Researcher: The surface this nanobody covers is a stretch of strands and adjoining loops, rich in methionine and leucine, on a lipocalin-like domain-containing protein from Betaproteobacteria.

The target sequence is: MLLAGCSDSPGSLEGAWTANGPVPMTITFRPGETEAMGVIEHVDYKTAGDSVEVTYKDGLMKGTSMKYVLVDRNTATNPMLTLHRVH

The starting binder, numbered sequentially rather than by an antibody scheme, is: QVQLVESGGGVVQPGRSLRLSCAASGFKFSNERVGWYRQAPGKQRELVASINGGKIIFNYADSVKGRFTISRDNSKNTMYLQMNSLKPEDTAVYYCAKPDESLLGPGYYWGQGTQVTVSS

Here is the predicted structure of the unmutated complex.
């Protein structure tokens, strides 16, 4: 188990997910970037155990971090949101 | 309901100016970061400028630095983009945006957009 490290790899978060919220949306995590709502933004990933922290490097969210906990292969959560893998 | 409404777009000659407005409602505007994005046909939507809520922190795309100025009037719940020295490459639909500050995820709220066309 790796402790921590910033990288361009989303690890187990890689791929497309639907997010449950007031407005349903799809977010895709790719090496070095995310895509949501027609906007590609550059990010760093930091994997620690079952969690992946996504830090935005550009866009309106620049400098913001979001931490997702992988509940299982197809489910990830943060305090307010559940992501379900599309595939 | 969160609502963002852009206005002020139009057709202008190169070198001229336009001022865009974004009227905001349905959230505590004064505490939120907000920004302008633009999208030309066939191109990715790109950040143009952003401004933080209670602090004056500005971020500009390199292509607009020195020409565009973002500002906000919290008493009117309105964000502005002053666009000076306009160039044909500034032609795009301009959208105002805010992040989803409720921790619902990586989404943005968008306005409907306002068209800016710079041509001779």
């Amino acid at each position: 188990m790796l402790l921590a490290g910033c990288s361009d790899s989303p690890g187990s978060l890689e791929g497309a997910w639907t997010a449950n919220g007031p407005v349903p949306m799809t977010i895709t995590f790719r090496p070095g970037e995310t895509e949501a709502m027609g906007v590609i933004e550059h990010v760093d990933y930091k994997t620690a155990g079952d969690s992946v922290e996504v830090t935005y490097k550009d866009g309106l969210m620049k400098g913001t971090s979001m931490k997702y906990v992988l509940v299982d292969r197809n489910t990830a959560t943060n305090p307010m949101l559940t992501l379900h893998r599309v595939h | 309901q969160v609502q963002l409404v852009e206005s002020g777009g139009g057709v202008v000659q190169p070198g001229r100016s336009l001022r865009l407005s974004c009227a905001a409602s349905g959230f505590k505007f004064s505490n939120e970061r907000v920004g302008w994005y633009r999208q030309a046909p066939g191109k990715q939507r790109e950040l143009v400028a952003s401004i933080n809520g209670g602090k004056i922190i500005f971020n500009y795309a390199d292509s607009v630095k020195g020409r565009f100025t973002i500002s906000r009037d919290n008493s009117k719940n309105t964000m502005y983009l002053q666009m000076n020295s306009l160039k044909p490459e500034d032609t795009a639909v301009y959208y105002c945006a805010k992040p989803d500050e409720s921790l619902l995820g990586p989404g943005y709220y968008w306005g409907q957009g306002t068209q800016v066309t710079v041509s001779s």

How do they meet?

Modeller: The structures and the direction of each binding change are computed, with no measurement to confirm them. Binder Arg33 in CDR1, Tyr37 in the framework, and Pro99 and Tyr108 in CDR3 gather around the target loop bearing Leu60 and Met61. Elsewhere in CDR3, Leu104 meets target Met80, and Pro106 rests on target Met25 and Ile27.

Researcher: After swapping Gly105 to Leu in CDR3, how does the candidate compare with the starting binder?

Modeller: It is predicted to bind worse. Gly105 only grazes target Met66 and Leu81, and with leucine the binder cannot be placed reliably. The loop may need glycine's small size or backbone freedom. The starting design remains the running best.

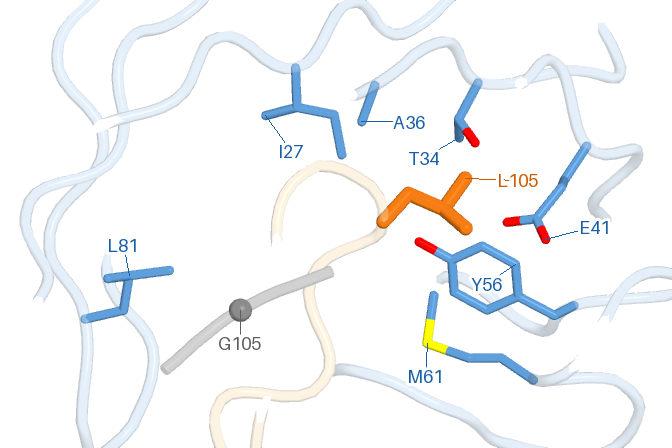
Gly105 to Leu, laid onto the earlier pose near target Ile27, Tyr56 and Met61, with the old side chain gray, the new one orange and target residues blue. Throughout, dashed lines are the polar contacts of just the one model drawn; a bond that most other predictions lack is treated as absent in the text.

Researcher: Does pairing Leu104 to Asp with Tyr108 to Leu, both in CDR3, favour binding or disfavour it?

Modeller: It strongly disfavours predicted binding. Leu104 lies against target Met80, while Tyr108 hydrogen-bonds to target Glu41 and the backbone of Leu60 and Met61. The candidate has no dependable pose. A charge beside methionine and the loss of tyrosine's hydroxyl could each be costly.

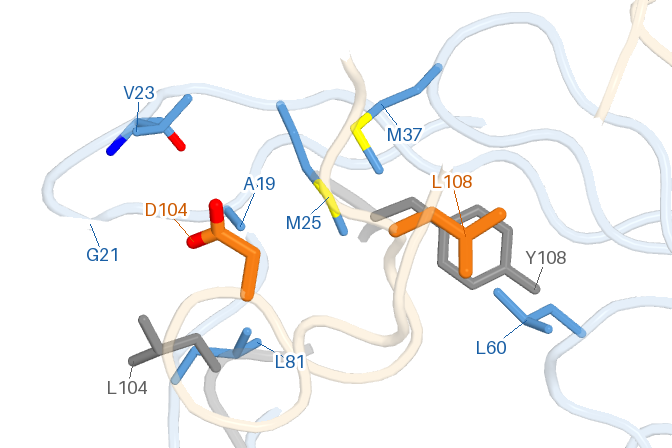
Tyr108 to Leu and Leu104 to Asp, with target Met25, Met37, Leu60 and Leu81.

Researcher: Better, worse or a tie for Leu103 to Trp with Pro106 to Trp, also in CDR3?

Modeller: Better, by prediction, and both carry forward. Leu103 hardly reaches target Leu81, whereas Trp103 covers it along with Ala19, Asn20, Gly21 and Met25. Trp106 keeps proline's partners, adds target Thr18, Ala19, Thr26, Leu81 and Leu83, and hydrogen-bonds to Tyr68. Broad rings plausibly suit this largely nonpolar face, even though binder Tyr37 loses its bond to target Glu41. Neither swap can take the credit alone here.

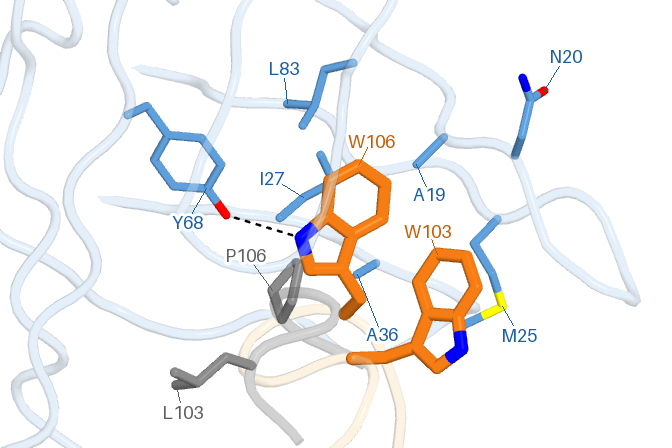
Pro106 to Trp and Leu103 to Trp, with target Ala19, Met25, Ile27 and Tyr68.

Researcher: Following Arg33 to Leu in CDR1 and Glu101 to Tyr in CDR3, how does binding compare with the running best?

Modeller: It is expected to be far worse. Arg33 hydrogen-bonds to target Thr64 and the backbone of Leu60, Met61 and Lys62, which leucine's side chain cannot do. Glu101 merely brushes target Met80. That makes losing arginine the likelier cause, but the swaps come together and yield no trustworthy pose.

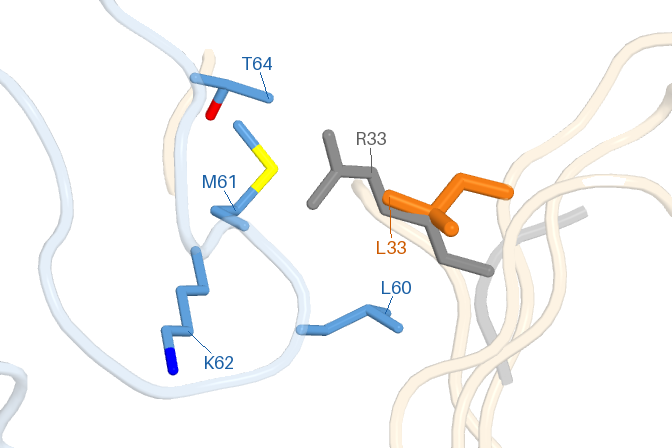
Arg33 to Leu, with target Leu60, Met61, Lys62 and Thr64.

Researcher: Is binding favoured by the binder swaps Arg33 to Glu and Leu104 to Ser?

Modeller: It is heavily disfavoured in the prediction, and no clear placement emerges. Glutamate cannot replace arginine as a donor to backbone carbonyls. Serine is small and polar where Leu104 sits against target Met61 and Met66. Either loss might be enough.

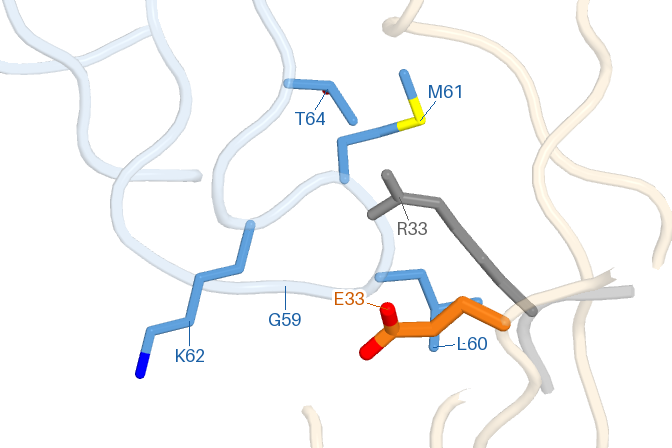
Arg33 to Glu, with target Leu60, Met61, Lys62 and Thr64.

Researcher: How would you tag Pro99 to Gln in CDR3: better, worse or tie?

Modeller: Worse, by a large predicted margin. Proline touches target Leu60 and Met61, but glutamine keeps only Met61. Binder Arg33 and Leu104 also lose contacts with that methionine, and Trp103 leaves target Asn20. Proline's rigid ring may hold CDR3 in a useful shape.

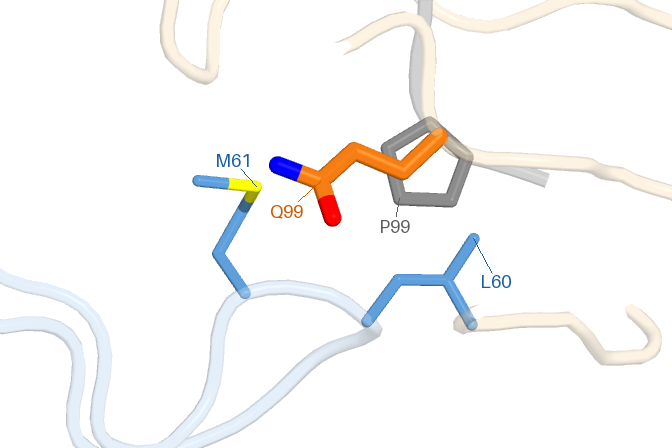
Pro99 to Gln, with target Leu60 and Met61.

Researcher: With Asn59 to Gly in the binder's CDR2, how does the candidate compare?

Modeller: It is predicted to bind better and becomes the running best. The asparagine only skims target Asp58, Gly59 and Lys62, and glycine makes no lasting contact. However, neighbouring binder Phe58 now settles on target Leu60 and Lys62, while Arg33 gives up its bond to target Thr64. Removing a side chain seems to make room for the ring.

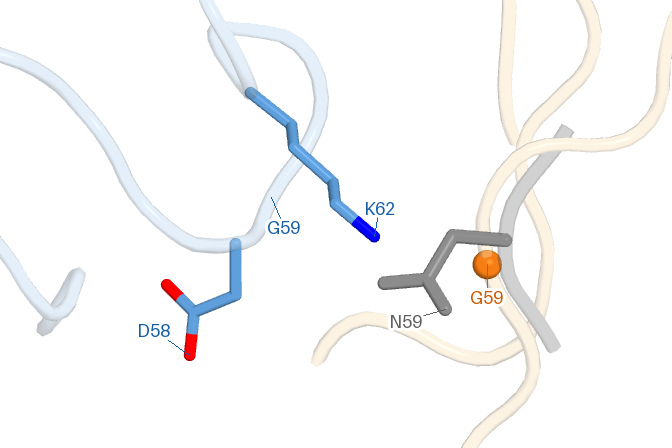
Binder Asn59 to Gly, with target Asp58, Gly59 and Lys62.

Researcher: Do Arg33 to Leu and Tyr108 to Arg in the binder favour binding or disfavour it?

Modeller: They sharply disfavour modelled binding, leaving the pose uncertain. Leucine cannot make Arg33's bonds to the backbone of target Leu60 and Lys62. Arginine could in principle pair with target Glu41, but may fit Leu60 and Met61 less well than Tyr108's ring. The two effects cannot be separated.

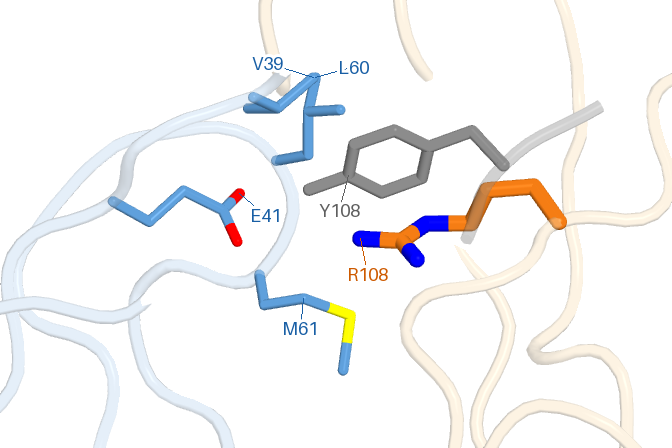
Tyr108 to Arg, with target Val39, Glu41, Leu60 and Met61.

Researcher: Is reverting binder Trp106 to Pro better, worse or a tie?

Modeller: A predicted tie, so Trp106 stays. Proline touches just target Ile27 and Ala36, giving up tryptophan's broad coverage, and binder Gly105 loses a backbone hydrogen bond to target Tyr56. In possible compensation, binder Tyr37 regains target Glu41 and binder Arg45 regains target Val39. This suggests Trp103 may have supplied much of the earlier gain.

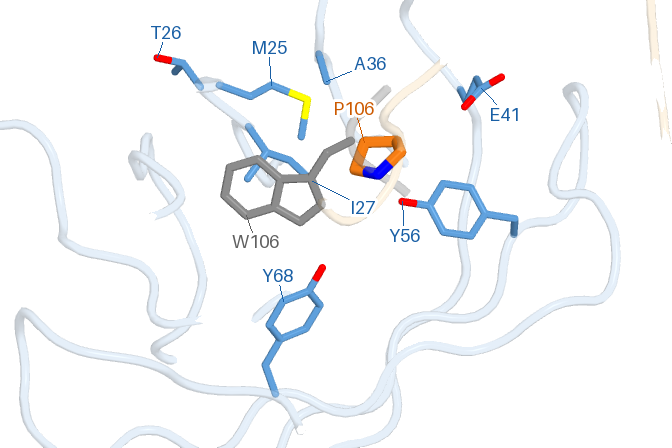
Trp106 to Pro, with target Met25, Ile27, Ala36 and Tyr68.

Researcher: How does the binder fare after Arg33 to Phe and Leu104 to Ile?

Modeller: Its computed binding is far worse, with no settled pose. Phenylalanine cannot supply arginine's hydrogen bonds to the target loop. Isoleucine stays nonpolar but branches nearer the backbone, which could disturb Leu104's fit against target Met61 and Met80. Neither swap is isolated.

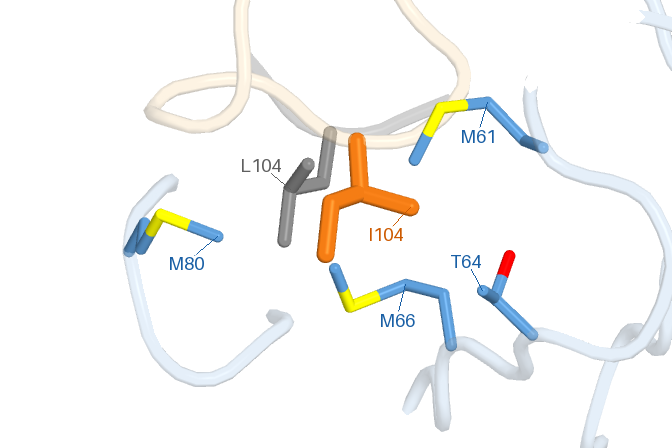
Leu104 to Ile, with target Met61, Thr64, Met66 and Met80.

Researcher: Does Gly107 to Asp in CDR3 favour binding or disfavour it?

Modeller: It favours predicted binding and joins the running best. Glycine scarcely meets target Met25, whereas aspartate rests against Met25 and Met37, and binder Tyr37 recovers its bond to target Glu41. No salt bridge appears, so the benefit may come from added contact or loop shape rather than charge.

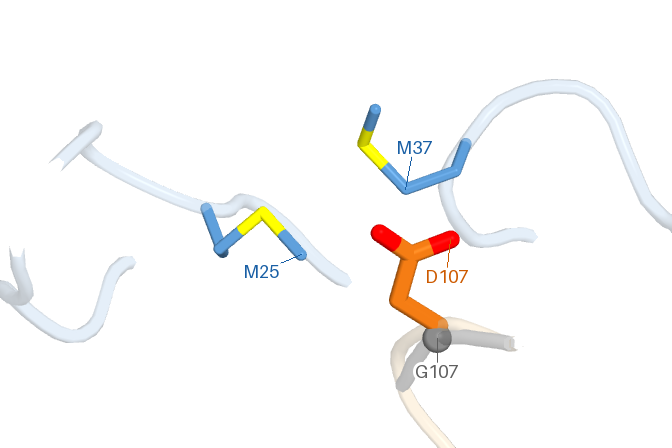
Gly107 to Asp, with target Met25 and Met37.

Researcher: Which tag fits binder Tyr108 to Ile: better, worse or tie?

Modeller: Far worse, as modelled. Isoleucine touches target Val39 and Leu60 but loses Met61 and the hydrogen bond to Glu41. In the framework, Tyr37 loses its bonds to target Glu41 and Leu60, and Gln44 leaves target Ile40. Nonpolar bulk alone apparently cannot replace a ring tipped with a hydroxyl.

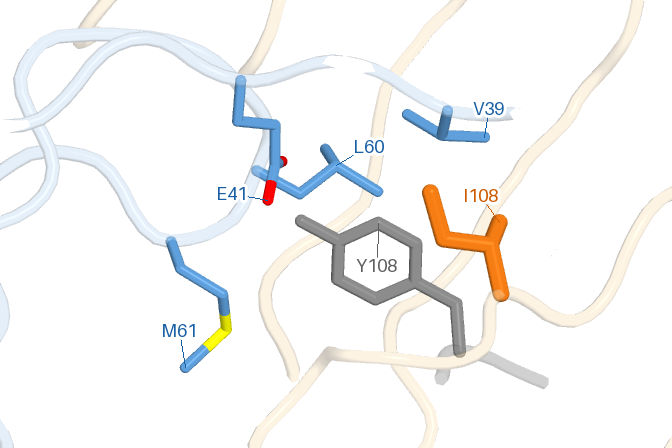
Tyr108 to Ile, with target Val39, Glu41, Leu60 and Met61.

Researcher: With Asp107 now in the binder, how does Trp106 to Pro compare with the running best?

Modeller: It is predicted to bind worse. Proline reaches target Met25, Ile27 and Ala36 but loses Leu81, Leu83 and the Tyr68 bond, among other contacts. Binder Trp103, Leu104 and Gly105 also lose target Met25, Met61 and Tyr56, respectively. The same swap tied earlier, so context matters. Perhaps Tyr37, already bonded to target Glu41, no longer offers compensation.

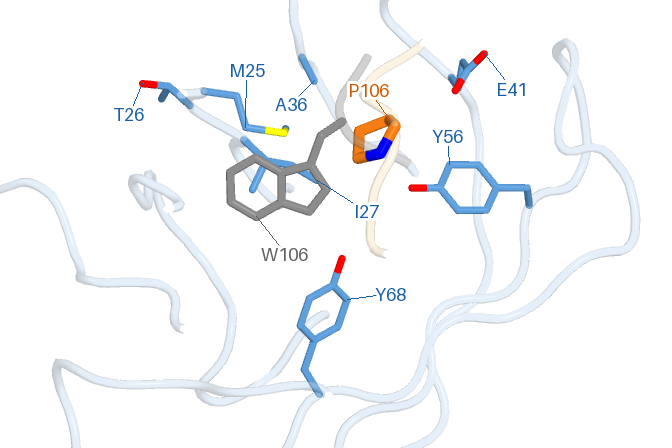
Trp106 to Pro, with target Met25, Ile27, Tyr56 and Tyr68.

Researcher: Does Gly105 to Leu help or hinder binding in the current binder?

Modeller: It greatly hinders predicted binding. Leucine gains target Met61 and Met66 but forfeits glycine's backbone bond to Tyr56. Binder Trp103 moves off target Ala19, Met25 and Leu81 and onto Met80. A side chain here seems to rearrange the loop at its neighbours' expense.

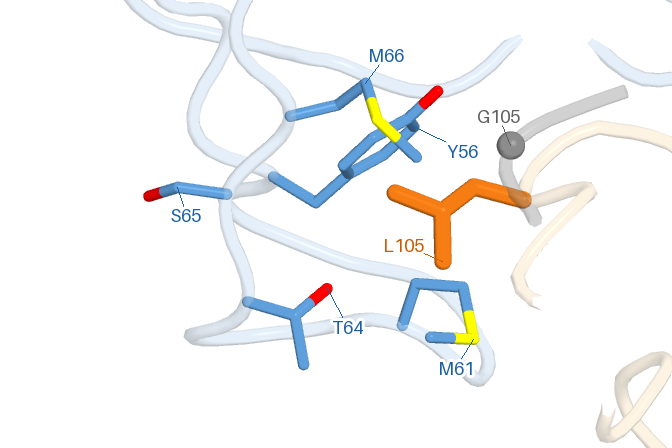
Gly105 to Leu, with target Tyr56, Met61 and Met66.

Researcher: Better, worse or tie for binder Gly59 to Asn with Leu104 to Ala?

Modeller: Much worse, by prediction. Asparagine touches target Lys62, but binder Phe58 loses both that residue and Leu60, consistent with the ring needing room. Alanine keeps target Met66 and Met80 yet falls short of Met61, and binder Gly105 loses its bond to target Tyr56. Both swaps may contribute.

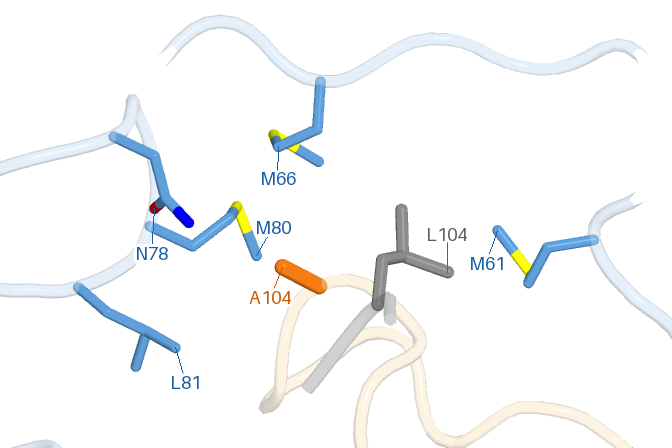
Leu104 to Ala, with target Met61, Met66 and Met80.

Researcher: Following Phe58 to Glu in CDR2 and Trp106 to Pro, how does the binder compare?

Modeller: It is expected to bind worse, and the pose shifts. Glu58 trades the ring's contact with target Leu60 and Lys62 for a backbone hydrogen bond to Lys62. Pro106 lies on target Ala36, Val39 and Met61, away from tryptophan's patch, and binder Trp103 loses target Ala19 and Met25. New framework contacts, including Gln44 bonding to target Glu35, apparently do not make up the difference.

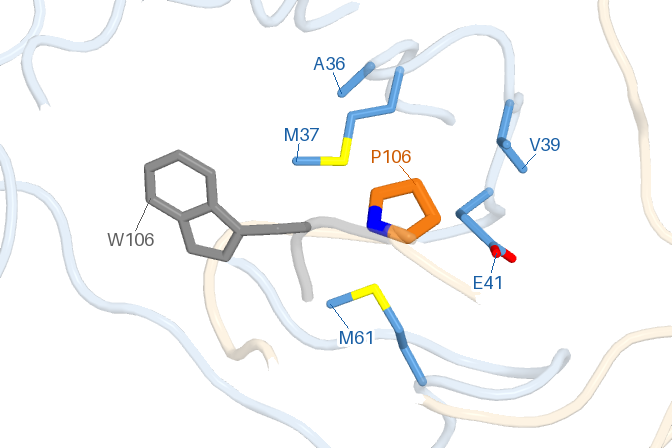
Trp106 to Pro, with the old binder laid onto the new pose, beside target Ala36, Val39 and Met61.

Researcher: Do Gly105 to Gln and Trp106 to Tyr in CDR3 favour binding or disfavour it?

Modeller: They strongly disfavour computed binding. Glutamine loses the bond to target Tyr56 and finds no stable partner. Tyrosine retains target Ala19, Met25, Ile27 and Leu81 but misses Thr18, Thr26, Leu83 and Tyr68. Binder Trp103 loses the same contacts as with Leu105, which points toward the glycine swap without clearing the tyrosine.

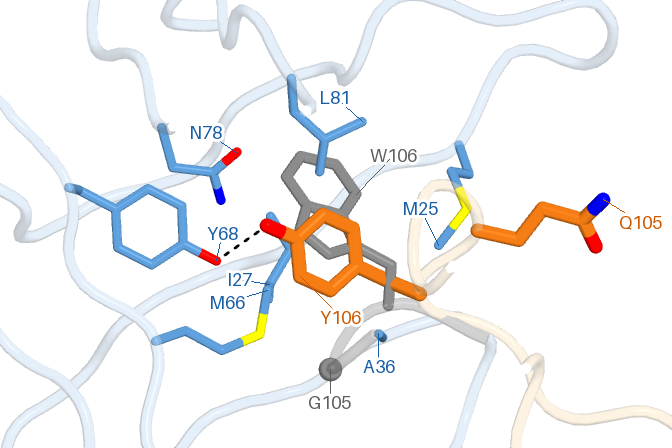
Trp106 to Tyr and Gly105 to Gln, with target Met25, Ile27, Tyr68 and Leu81.

Researcher: Which design is best overall?

Modeller: The one carrying Asn59 to Gly, Leu103 to Trp, Pro106 to Trp and Gly107 to Asp. It is predicted to bind far better than the start, with a confidently modelled interface.

Its sequence is: QVQLVESGGGVVQPGRSLRLSCAASGFKFSNERVGWYRQAPGKQRELVASINGGKIIFGYADSVKGRFTISRDNSKNTMYLQMNSLKPEDTAVYYCAKPDESWLGWDYYWGQGTQVTVSS

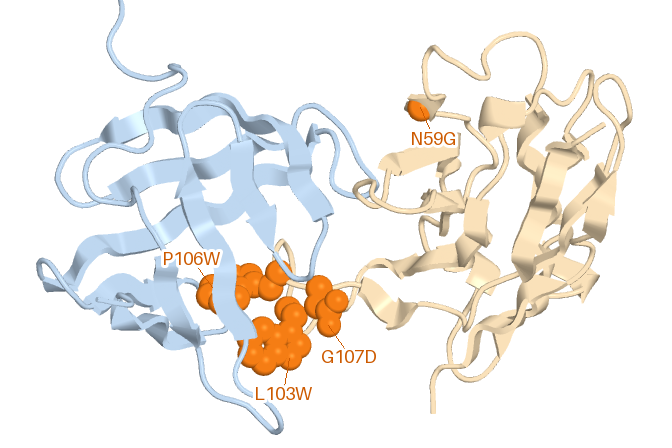
The whole final complex, with the target pale blue, the binder pale orange and side chains that differ from the start as orange spheres.

Researcher: What does this target want from a binder?

Modeller: Around target Leu60 and Glu41, the predictions favour hydrogen bonding combined with close nonpolar contact: binder Tyr108, supported by Tyr37 and a rigid Pro99. Arg33 appears to supply donors for the target backbone, and Leu104 a nonpolar fit among its methionines, though neither is ever swapped alone.

On the strands around target Met25, they favour large aromatics at binder positions 103 and 106, with Trp106 showing its advantage once Asp107 is present. They also favour glycine at binder positions 59 and 105, apparently to let neighbouring rings settle. The swaps to avoid are those that add bulk at 105, replace Pro99 with a flexible polar residue, or strip the hydrogen-bonding groups from 33 and 108.